Design review: a minibinder for a Clostridium cadaveris N-acetyltransferase

The target is a RimJ/RimL family protein N-acetyltransferase from Clostridium cadaveris. Its site combines a hydrophobic patch, several acidic side chains and a short helix bearing a tyrosine. All structures and binding effects here are computed, and none has been tested experimentally.

Target sequence: MELETNRLILRKFRENDINEAAEYLKDIEVMKYIEKPFTNKETKDFIRKYGINNIPLIYALYEKNERKVIGHIIFHSFDSSDTYELGWIIGREYWGKGYCIEISKAVIEYGFNKMNLKKIIAETVKENKNSVALIKKLGLIEEKCVNKDYNDELIVFSIKSPYEN

Starting binder, 91 residues: MEPTEEELRAIVERQVARAPTEADRDALRRFFQQFIDAVLAGRPGGTIRLAVTSDRLAEQALRVFRGIREELRGEGWALLARWRLVIRRVS

Modelled complex:
Amino acid sequence: MELETNRLILRKFRENDINEAAEYLKDIEVMKYIEKPFTNKETKDFIRKYGINNIPLIYALYEKNERKVIGHIIFHSFDSSDTYELGWIIGREYWGKGYCIEISKAVIEYGFNKMNLKKIIAETVKENKNSVALIKKLGLIEEKCVNKDYNDELIVFSIKSPYEN
Amino acid sequence: MEPTEEELRAIVERQVARAPTEADRDALRRFFQQFIDAVLAGRPGGTIRLAVTSDRLAEQALRVFRGIREELRGEGWALLARWRLVIRRVS
Repeated sequence: MELETNRLILRKFRENDINEAAEYLKDIEVMKYIEKPFTNKETKDFIRKYGINNIPLIYALYEKNERKVIGHIIFHSFDSSDTYELGWIIGREYWGKGYCIEISKAVIEYGFNKMNLKKIIAETVKENKNSVALIKKLGLIEEKCVNKDYNDELIVFSIKSPYEN
Repeated sequence: MEPTEEELRAIVERQVARAPTEADRDALRRFFQQFIDAVLAGRPGGTIRLAVTSDRLAEQALRVFRGIREELRGEGWALLARWRLVIRRVS
């Protein structure tokens, strides 16, 4: 998958992207709701395995004016071949610039129009207010969860395809 | 950073073993075998759906899943947004 917007290119990771990915994966504020910050070796292993292989789970988010990878998009099948998970990790200096909304709209349109997906889902913890706001701005709606009585911290959102078949 | 089969099985068993009874532990092993199978089959992600007969077993399953996720957090799995657990109470 390769997508282009006004400011961004979403594409498969390359070996040359690893050093730029390391910049945001080592940042404790970027990783706050996700994982402990990565070492350079952990970043290399992660990007090679999940971003460079034949079936990537993550895609490099390249900013055209900065000429660098500024984050990545998570986009892979979930439950079935026609339902995909969408997520994102963006470097701290690129927050608040509308990058995530810009690229996520393109990914959602591609998923429904070109991949014939029926549904796209996103998840976050409720404490991550920025992610909740972003997901809602993209038009995803909170799903009713059947384990609501069992202290589950994740909020799941989804959007169904507007296209018939 | 993907866990080996041995690492994954050890993580699951460590969390299951904390359940108070052998019957609970046996039920939890069966529930989480589908998760182990899905990961080893290379599925990128999905929902693990459990049908349980008691609130106690539901709470134990959530504890086990949380523990598995926490042990895998340092291995990059949260960056992949791969797995969730949905529990249905049956009578």

Each candidate mutates the best binder design so far and is compared with it.

1. Leu50 to Ala, Glu59 to Arg and Ala78 to Gly open the series. Leu50, in strand 1, has no lasting target contact; Glu59, in helix 3, grazes target Tyr150; Ala78, in helix 4, packs against target Ile34 and Glu35. This variant is predicted to be a much stronger binder and becomes the best design so far. Arg59 lies against Tyr150, while Gly78 gives up its packing but keeps a backbone hydrogen bond to Glu35. Arginine may suit the aromatic ring, though no mutation is isolated.

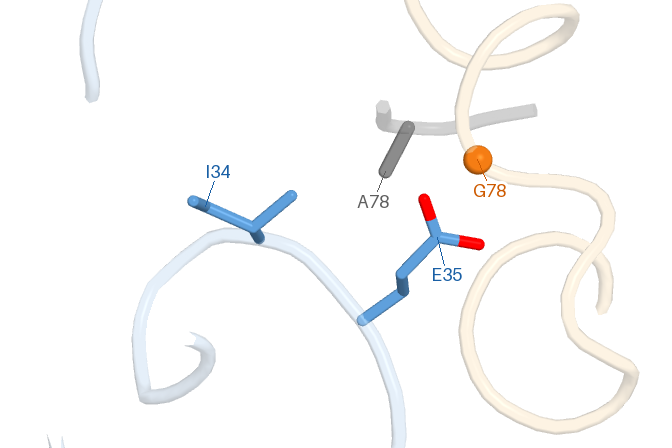
Ala78 to Gly near target Ile34 and Glu35, with the old side chain gray, the new one orange and target residues blue. The close-ups each come from a single predicted structure, whose polar contacts are dashed; the description keeps to bonds found in a majority of the models.

2. Val86 to Lys comes with Ser91 to Asp. Val86, in strand 2, brushes target Asn147, and terminal Ser91 has no steady contact. In the model, the pair appears to compromise binding and is dropped. Lys86 reaches target Val146, but binder Ile87 loses that contact, and binder Arg73 trades target Ile34 for a salt bridge to Glu153. These exchanges may be unfavorable overall.

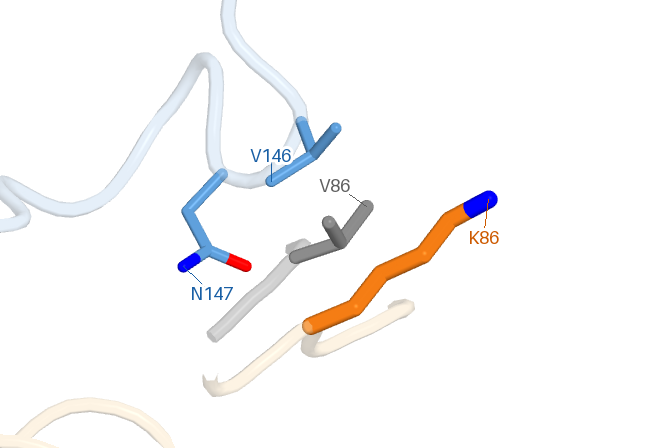
Val86 to Lys near target Val146 and Asn147.

3. Gly76 to Arg, Trp83 to Phe and Arg89 to Glu alter the interface's fringe. Loop residue Gly76 skims target Glu35, Lys36 and Phe38; loop residue Trp83 skims target Glu123 and Leu154; Arg89, in strand 2, skims target Tyr150. The predicted verdict is a severely impaired binder. No reliable complex emerges, and such light contacts do not explain why.

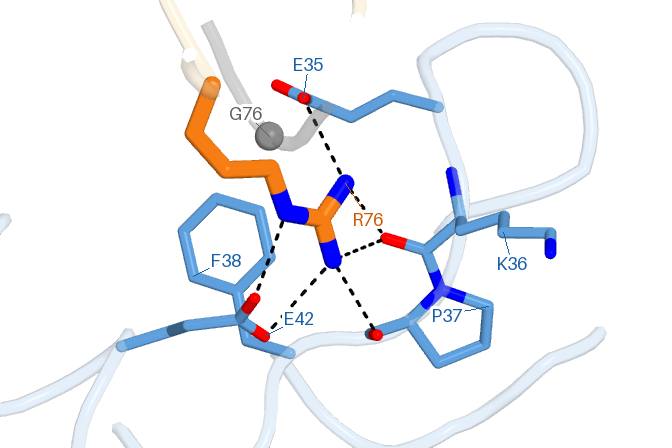
Gly76 to Arg near target Glu35, Lys36 and Phe38.

4. Val86 to Lys is tried alone, at the edge of target Asn147. Modeled recognition of the target is poorer, so valine stays. Lys86 still only brushes Asn147; binder Ile87 gains target Tyr150, and binder Arg73 loses its hydrogen bond to the target's Ile34 backbone. Lysine is unfavorable in this background even without Asp91, for no clear local reason.

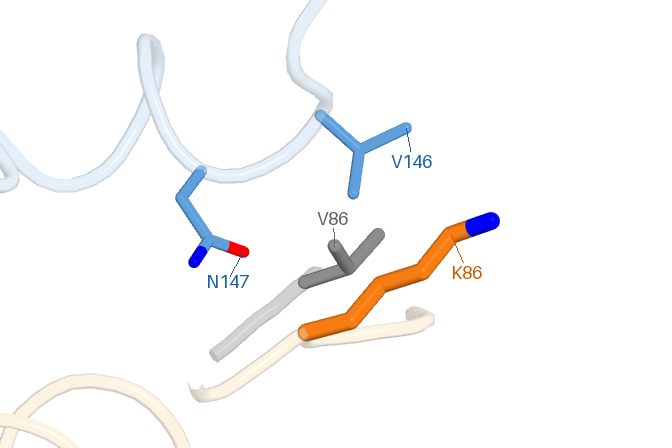
Val86 to Lys beside target Val146 and Asn147.

5. Gly78 to Ala and Leu79 to Pro, in helix 4, accompany Trp83 to Phe. Gly78 hydrogen-bonds to target Glu35, Leu79 rests on target Phe46, Tyr50 and Ile74, and Trp83 is peripheral. With these in place, predicted binding falls sharply. The model finds no convincing placement. Proline could distort the helix and forfeit leucine's hydrophobic fit, although the other mutations may contribute.

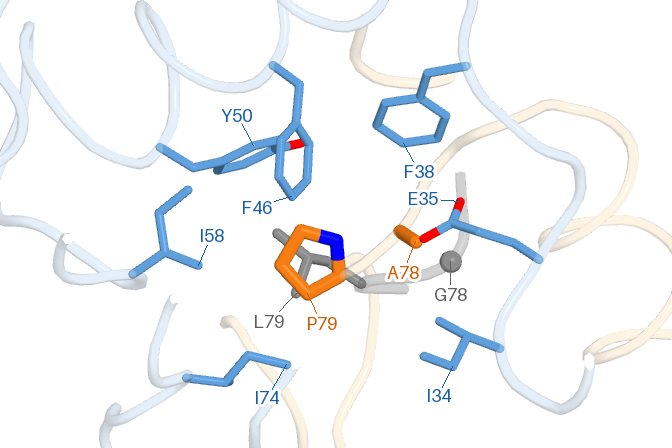
Leu79 to Pro and Gly78 to Ala, overlaid on the earlier pose, near target Glu35, Phe46, Tyr50 and Ile74.

6. Pro44 to Asp replaces a loop residue nestled against target Leu57 and His76. The variant is expected to be a far weaker binder. Its position on the target becomes uncertain. Aspartate probably both loosens the loop and puts a charge against a nonpolar surface.

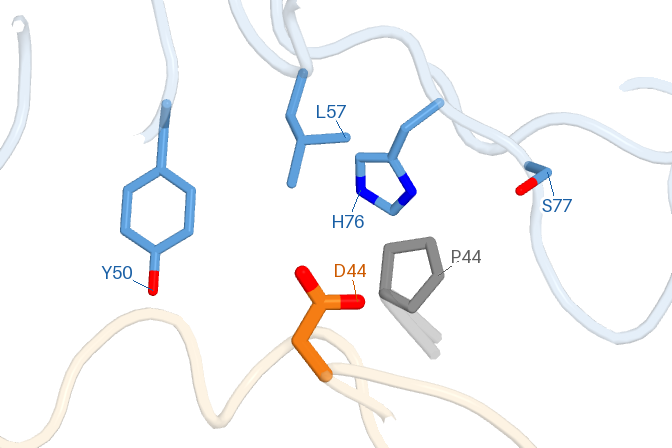
Pro44 to Asp near target Leu57 and His76.

7. Trp77 to Tyr and Trp83 to His shrink two loop aromatics that lightly contact target Glu35 and the target's Glu123 and Leu154, respectively. The modeling suggests weaker binding, and neither is kept. The binder shifts: Tyr77 meets target Lys49 and Tyr50, His83 has no stable contact, and binder Glu2 loses its salt bridge to Lys49. The tryptophans may help shape the loops.

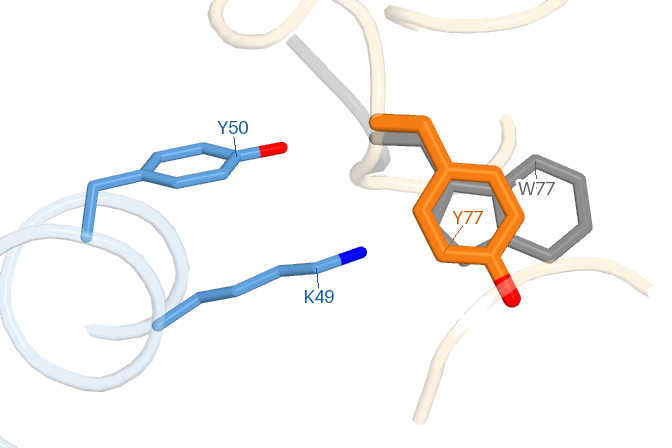
Trp77 to Tyr near target Lys49 and Tyr50, with the old binder overlaid on the new pose.

8. Arg69 to Leu and Arg84 to Pro remove positive charges. Arg69, in helix 3, forms a salt bridge with target Glu153. Arg84, in strand 2, pairs with target Glu143 and packs against Phe78 and Val156, despite the target's like-charged Lys119 nearby. The computed verdict is a greatly impaired binder. It has no dependable binding mode, plausibly because both salt bridges go and proline disrupts the strand.

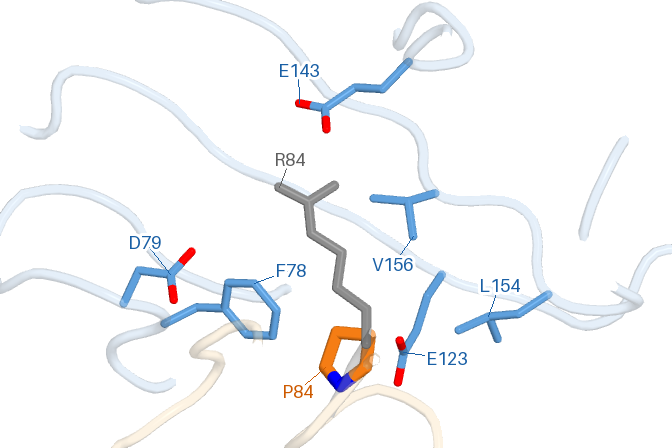
Arg84 to Pro, overlaid on the earlier pose, near target Phe78, Glu143 and Val156.

9. Ala58 to Leu, Arg66 to Glu and Arg89 to Phe come together. In helix 3, Ala58 sits against target Tyr150 and Arg66 against target Glu153; Arg89 grazes Tyr150. Predicted recognition is much poorer, with no trustworthy complex. Leucine may crowd the tyrosine and glutamate may repel Glu153, but the effects cannot be separated.

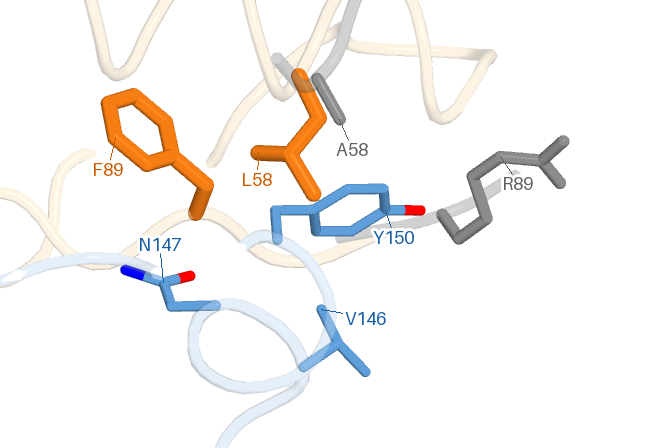
Arg89 to Phe and Ala58 to Leu, overlaid on the earlier pose, near target Val146, Asn147 and Tyr150.

10. Gly46 to Asn, Trp83 to Arg and Ile87 to His are combined. Loop residue Gly46 skims target Phe78 and Asp79, and Trp83 is peripheral. Ile87, in strand 2, packs on target Val146 and Asn147, with a backbone hydrogen bond to the latter. Modeled binding drops steeply, and placement is unresolved. Polar histidine may replace isoleucine poorly, or the loops may not tolerate their mutations.

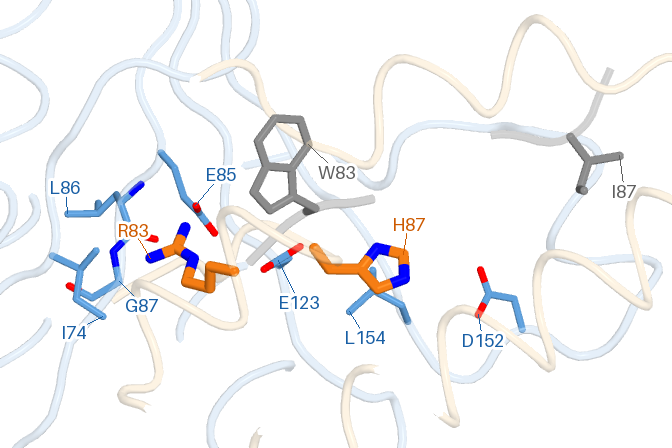
Ile87 to His and Trp83 to Arg, overlaid on the earlier pose, with target Glu85, Glu123, Asp152 and Leu154.

11. Arg89 to Gln neutralizes a residue that only grazes target Tyr150. This variant is predicted to bind much more weakly, without a settled pose. The contacts do not explain it; arginine may support the fold or offer long-range attraction to the acidic site. Losing Arg89 might also account for candidates 3 and 9.

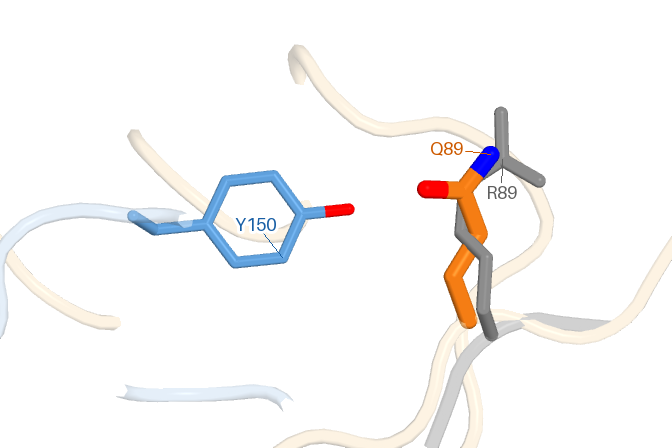
Arg89 to Gln, overlaid on the earlier pose, near target Tyr150.

12. Ala17 to Arg is paired with Val86 to Lys. Ala17, in helix 1, has no steady target contact, and Val86 brushes target Asn147. The pair appears to boost modeled binding, and both carry forward. Lys86 packs against target Cys145, while Arg17 stays off the interface. Since Lys86 alone is unfavorable, Arg17 seems to make the difference in this pairing, perhaps through the fold or overall charge.

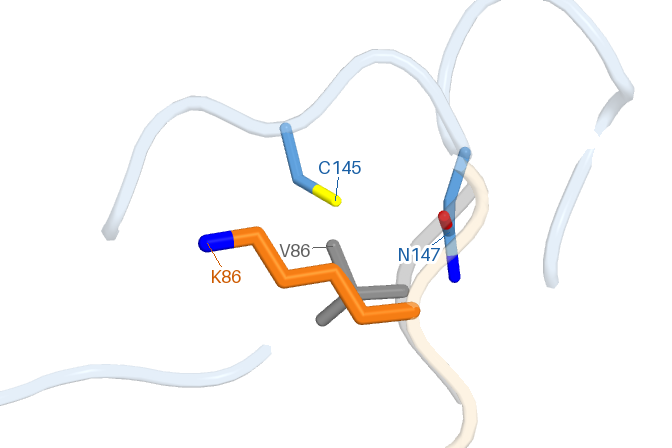
Val86 to Lys near target Cys145 and Asn147.

13. Pro44 to Ser joins Glu75 to Met and Gly76 to Asn. Pro44 packs against target Leu57 and His76, while Glu75, ending helix 3, and Gly76 both skim target Lys36. The predicted verdict is a much poorer binder. Ser44 keeps proline's contacts, Met75 has no steady partner, and Asn76 grazes target Glu42. Binder Leu79 and Leu80 gain packing, but binder Arg59 and Arg66 lose target Tyr150 and Glu153, respectively. Altered loop geometry may unseat helix 3.

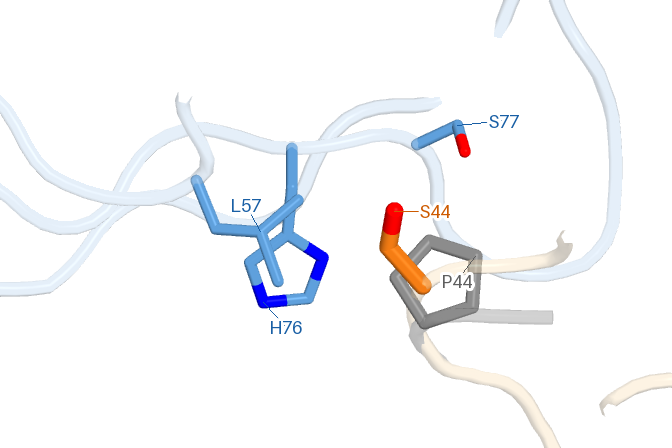
Pro44 to Ser near target Leu57, His76 and Ser77.

14. Ala58 to Pro changes the small helix 3 residue facing target Tyr150. Computed recognition is far poorer, and no credible complex forms. Proline lacks the backbone hydrogen that a helix needs, so it probably deforms the surface holding the tyrosine.

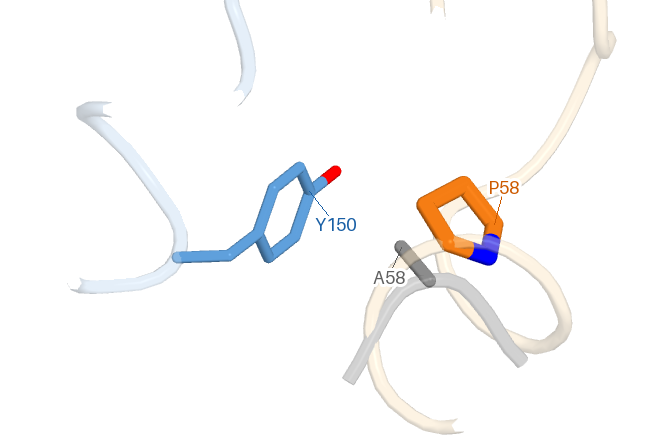
Ala58 to Pro, overlaid on the earlier pose, near target Tyr150.

15. Glu2 to Lys, Gly46 to Asp and Leu79 to Tyr affect separate regions. Glu2, in the opening loop, pairs with target Lys49; Gly46 skims target Phe78 and Asp79; Leu79 occupies the hydrophobic patch. With them in place, expected binding falls heavily, leaving no reliable pose. Lys2 and Asp46 would each face a like charge, and tyrosine may be too bulky; any could be responsible.

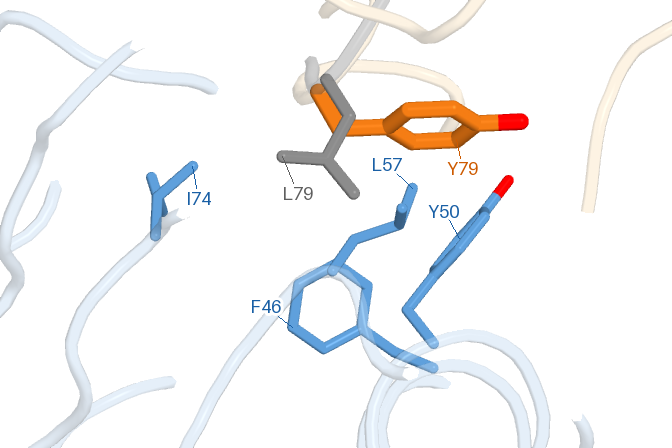
Leu79 to Tyr, overlaid on the earlier pose, near target Phe46, Tyr50, Leu57 and Ile74.

16. Asp55 to Glu and Arg69 to Met, in helix 3, accompany Gly76 to Arg. Asp55 hydrogen-bonds to target Tyr150, Arg69 pairs with target Glu153, and Gly76 skims the target's Glu35 loop. The variant is modeled as a far weaker binder, with no well-defined placement. Methionine cannot keep the salt bridge, glutamate may overreach the tyrosine, and the loop may need glycine's flexibility.

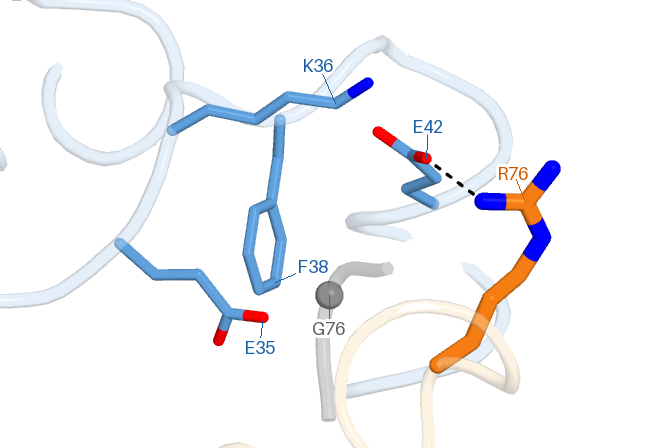
Gly76 to Arg near target Glu35, Lys36, Phe38 and Glu42.

17. Phe65 to Met changes a helix 3 residue with no lasting target contact. It appears to strengthen predicted binding and is kept. Met65 also stays off the target, but binder Arg69 gains target Leu154, and binder Arg73 exchanges its hydrogen bond to target Ile34 for a Glu153 salt bridge. Binder Lys86 loses target Cys145. Methionine may let the helix settle better, though the same Arg73 switch accompanies a predicted loss in candidate 2.

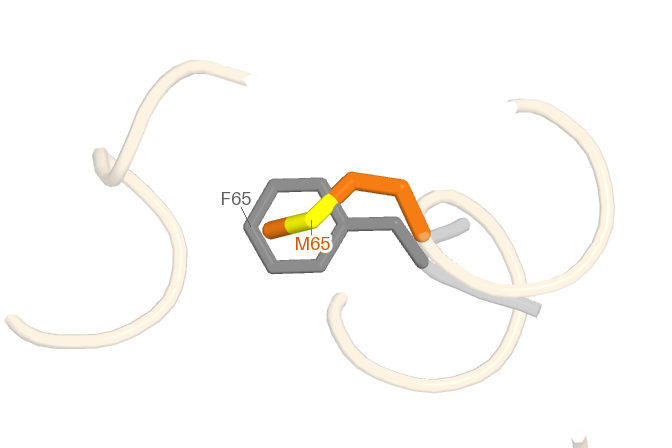
Phe65 to Met, with no target residue close enough to draw.

18. Glu2 to Asn, Leu62 to Val and Arg82 to Lys shorten interface side chains. Glu2 engages target Lys49 and Tyr50; Leu62, in helix 3, packs on target Asn147, Tyr150 and Asp152; Arg82, in helix 4, rests on target Ile74 and pairs with Glu85 and Glu123. The predicted verdict is an equivalent binder, so the best design so far stands. Asn2 keeps only the Tyr50 hydrogen bond, Val62 loses Asn147, and Lys82 preserves arginine's contacts. The lost contacts may be dispensable.

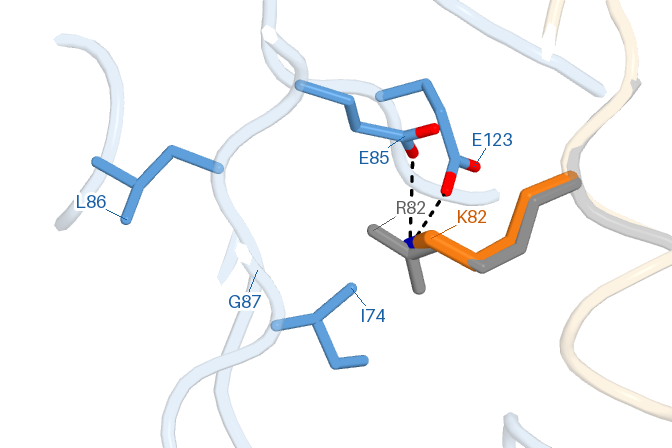
Arg82 to Lys near target Ile74, Glu85 and Glu123.

The best design overall is candidate 17, which has a confidently modeled interface and is predicted to bind far better than the start. It carries Ala17 to Arg, Leu50 to Ala, Glu59 to Arg, Phe65 to Met, Ala78 to Gly and Val86 to Lys.

Final binder: MEPTEEELRAIVERQVRRAPTEADRDALRRFFQQFIDAVLAGRPGGTIRAAVTSDRLARQALRVMRGIREELRGEGWGLLARWRLKIRRVS

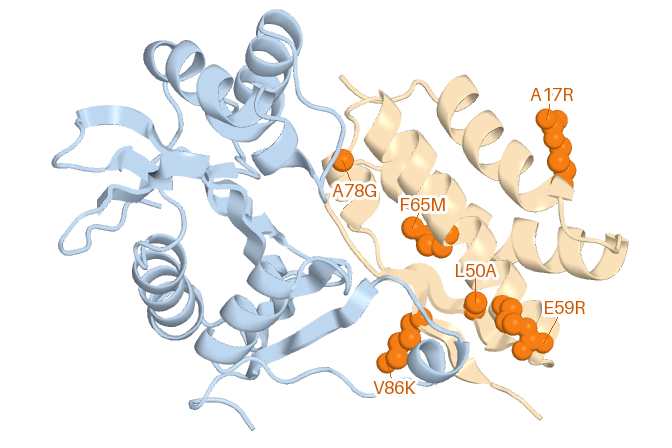
The final complex, with the target pale blue, the binder pale orange and side chains differing from the start as orange spheres.

The predictions favor a binder that meets this target's acidic residues with positive charge: Arg49 at target Asp79, Arg69 and Arg73 at Glu153, arginine or lysine at position 82 for Glu85 and Glu123, and Arg84 at Glu143. They favor nonpolar side chains elsewhere: Leu79 on target Phe46, Tyr50 and Ile74, Pro44 on Leu57 and His76, and Ile87 on Val146. Target Tyr150 is held by the binder's hydrogen-bonding Asp55, small Ala58 and an aliphatic residue at 62. The backbone of binder residues 45, 47, 78, 85 and 87 adds hydrogen bonds to target Asp79, Glu35 and Asn147.

The clearest predicted liabilities, each isolated, are aspartate at binder position 44, proline at 58 and glutamine at 89. Combined mutations also suggest avoiding proline at 79 or 84, like charges facing each other, and replacement of Gly46, Gly76 or Trp83. Binder positions 17 and 65 show that residues away from the target can matter too, so the models favor judging each mutation in its full sequence context.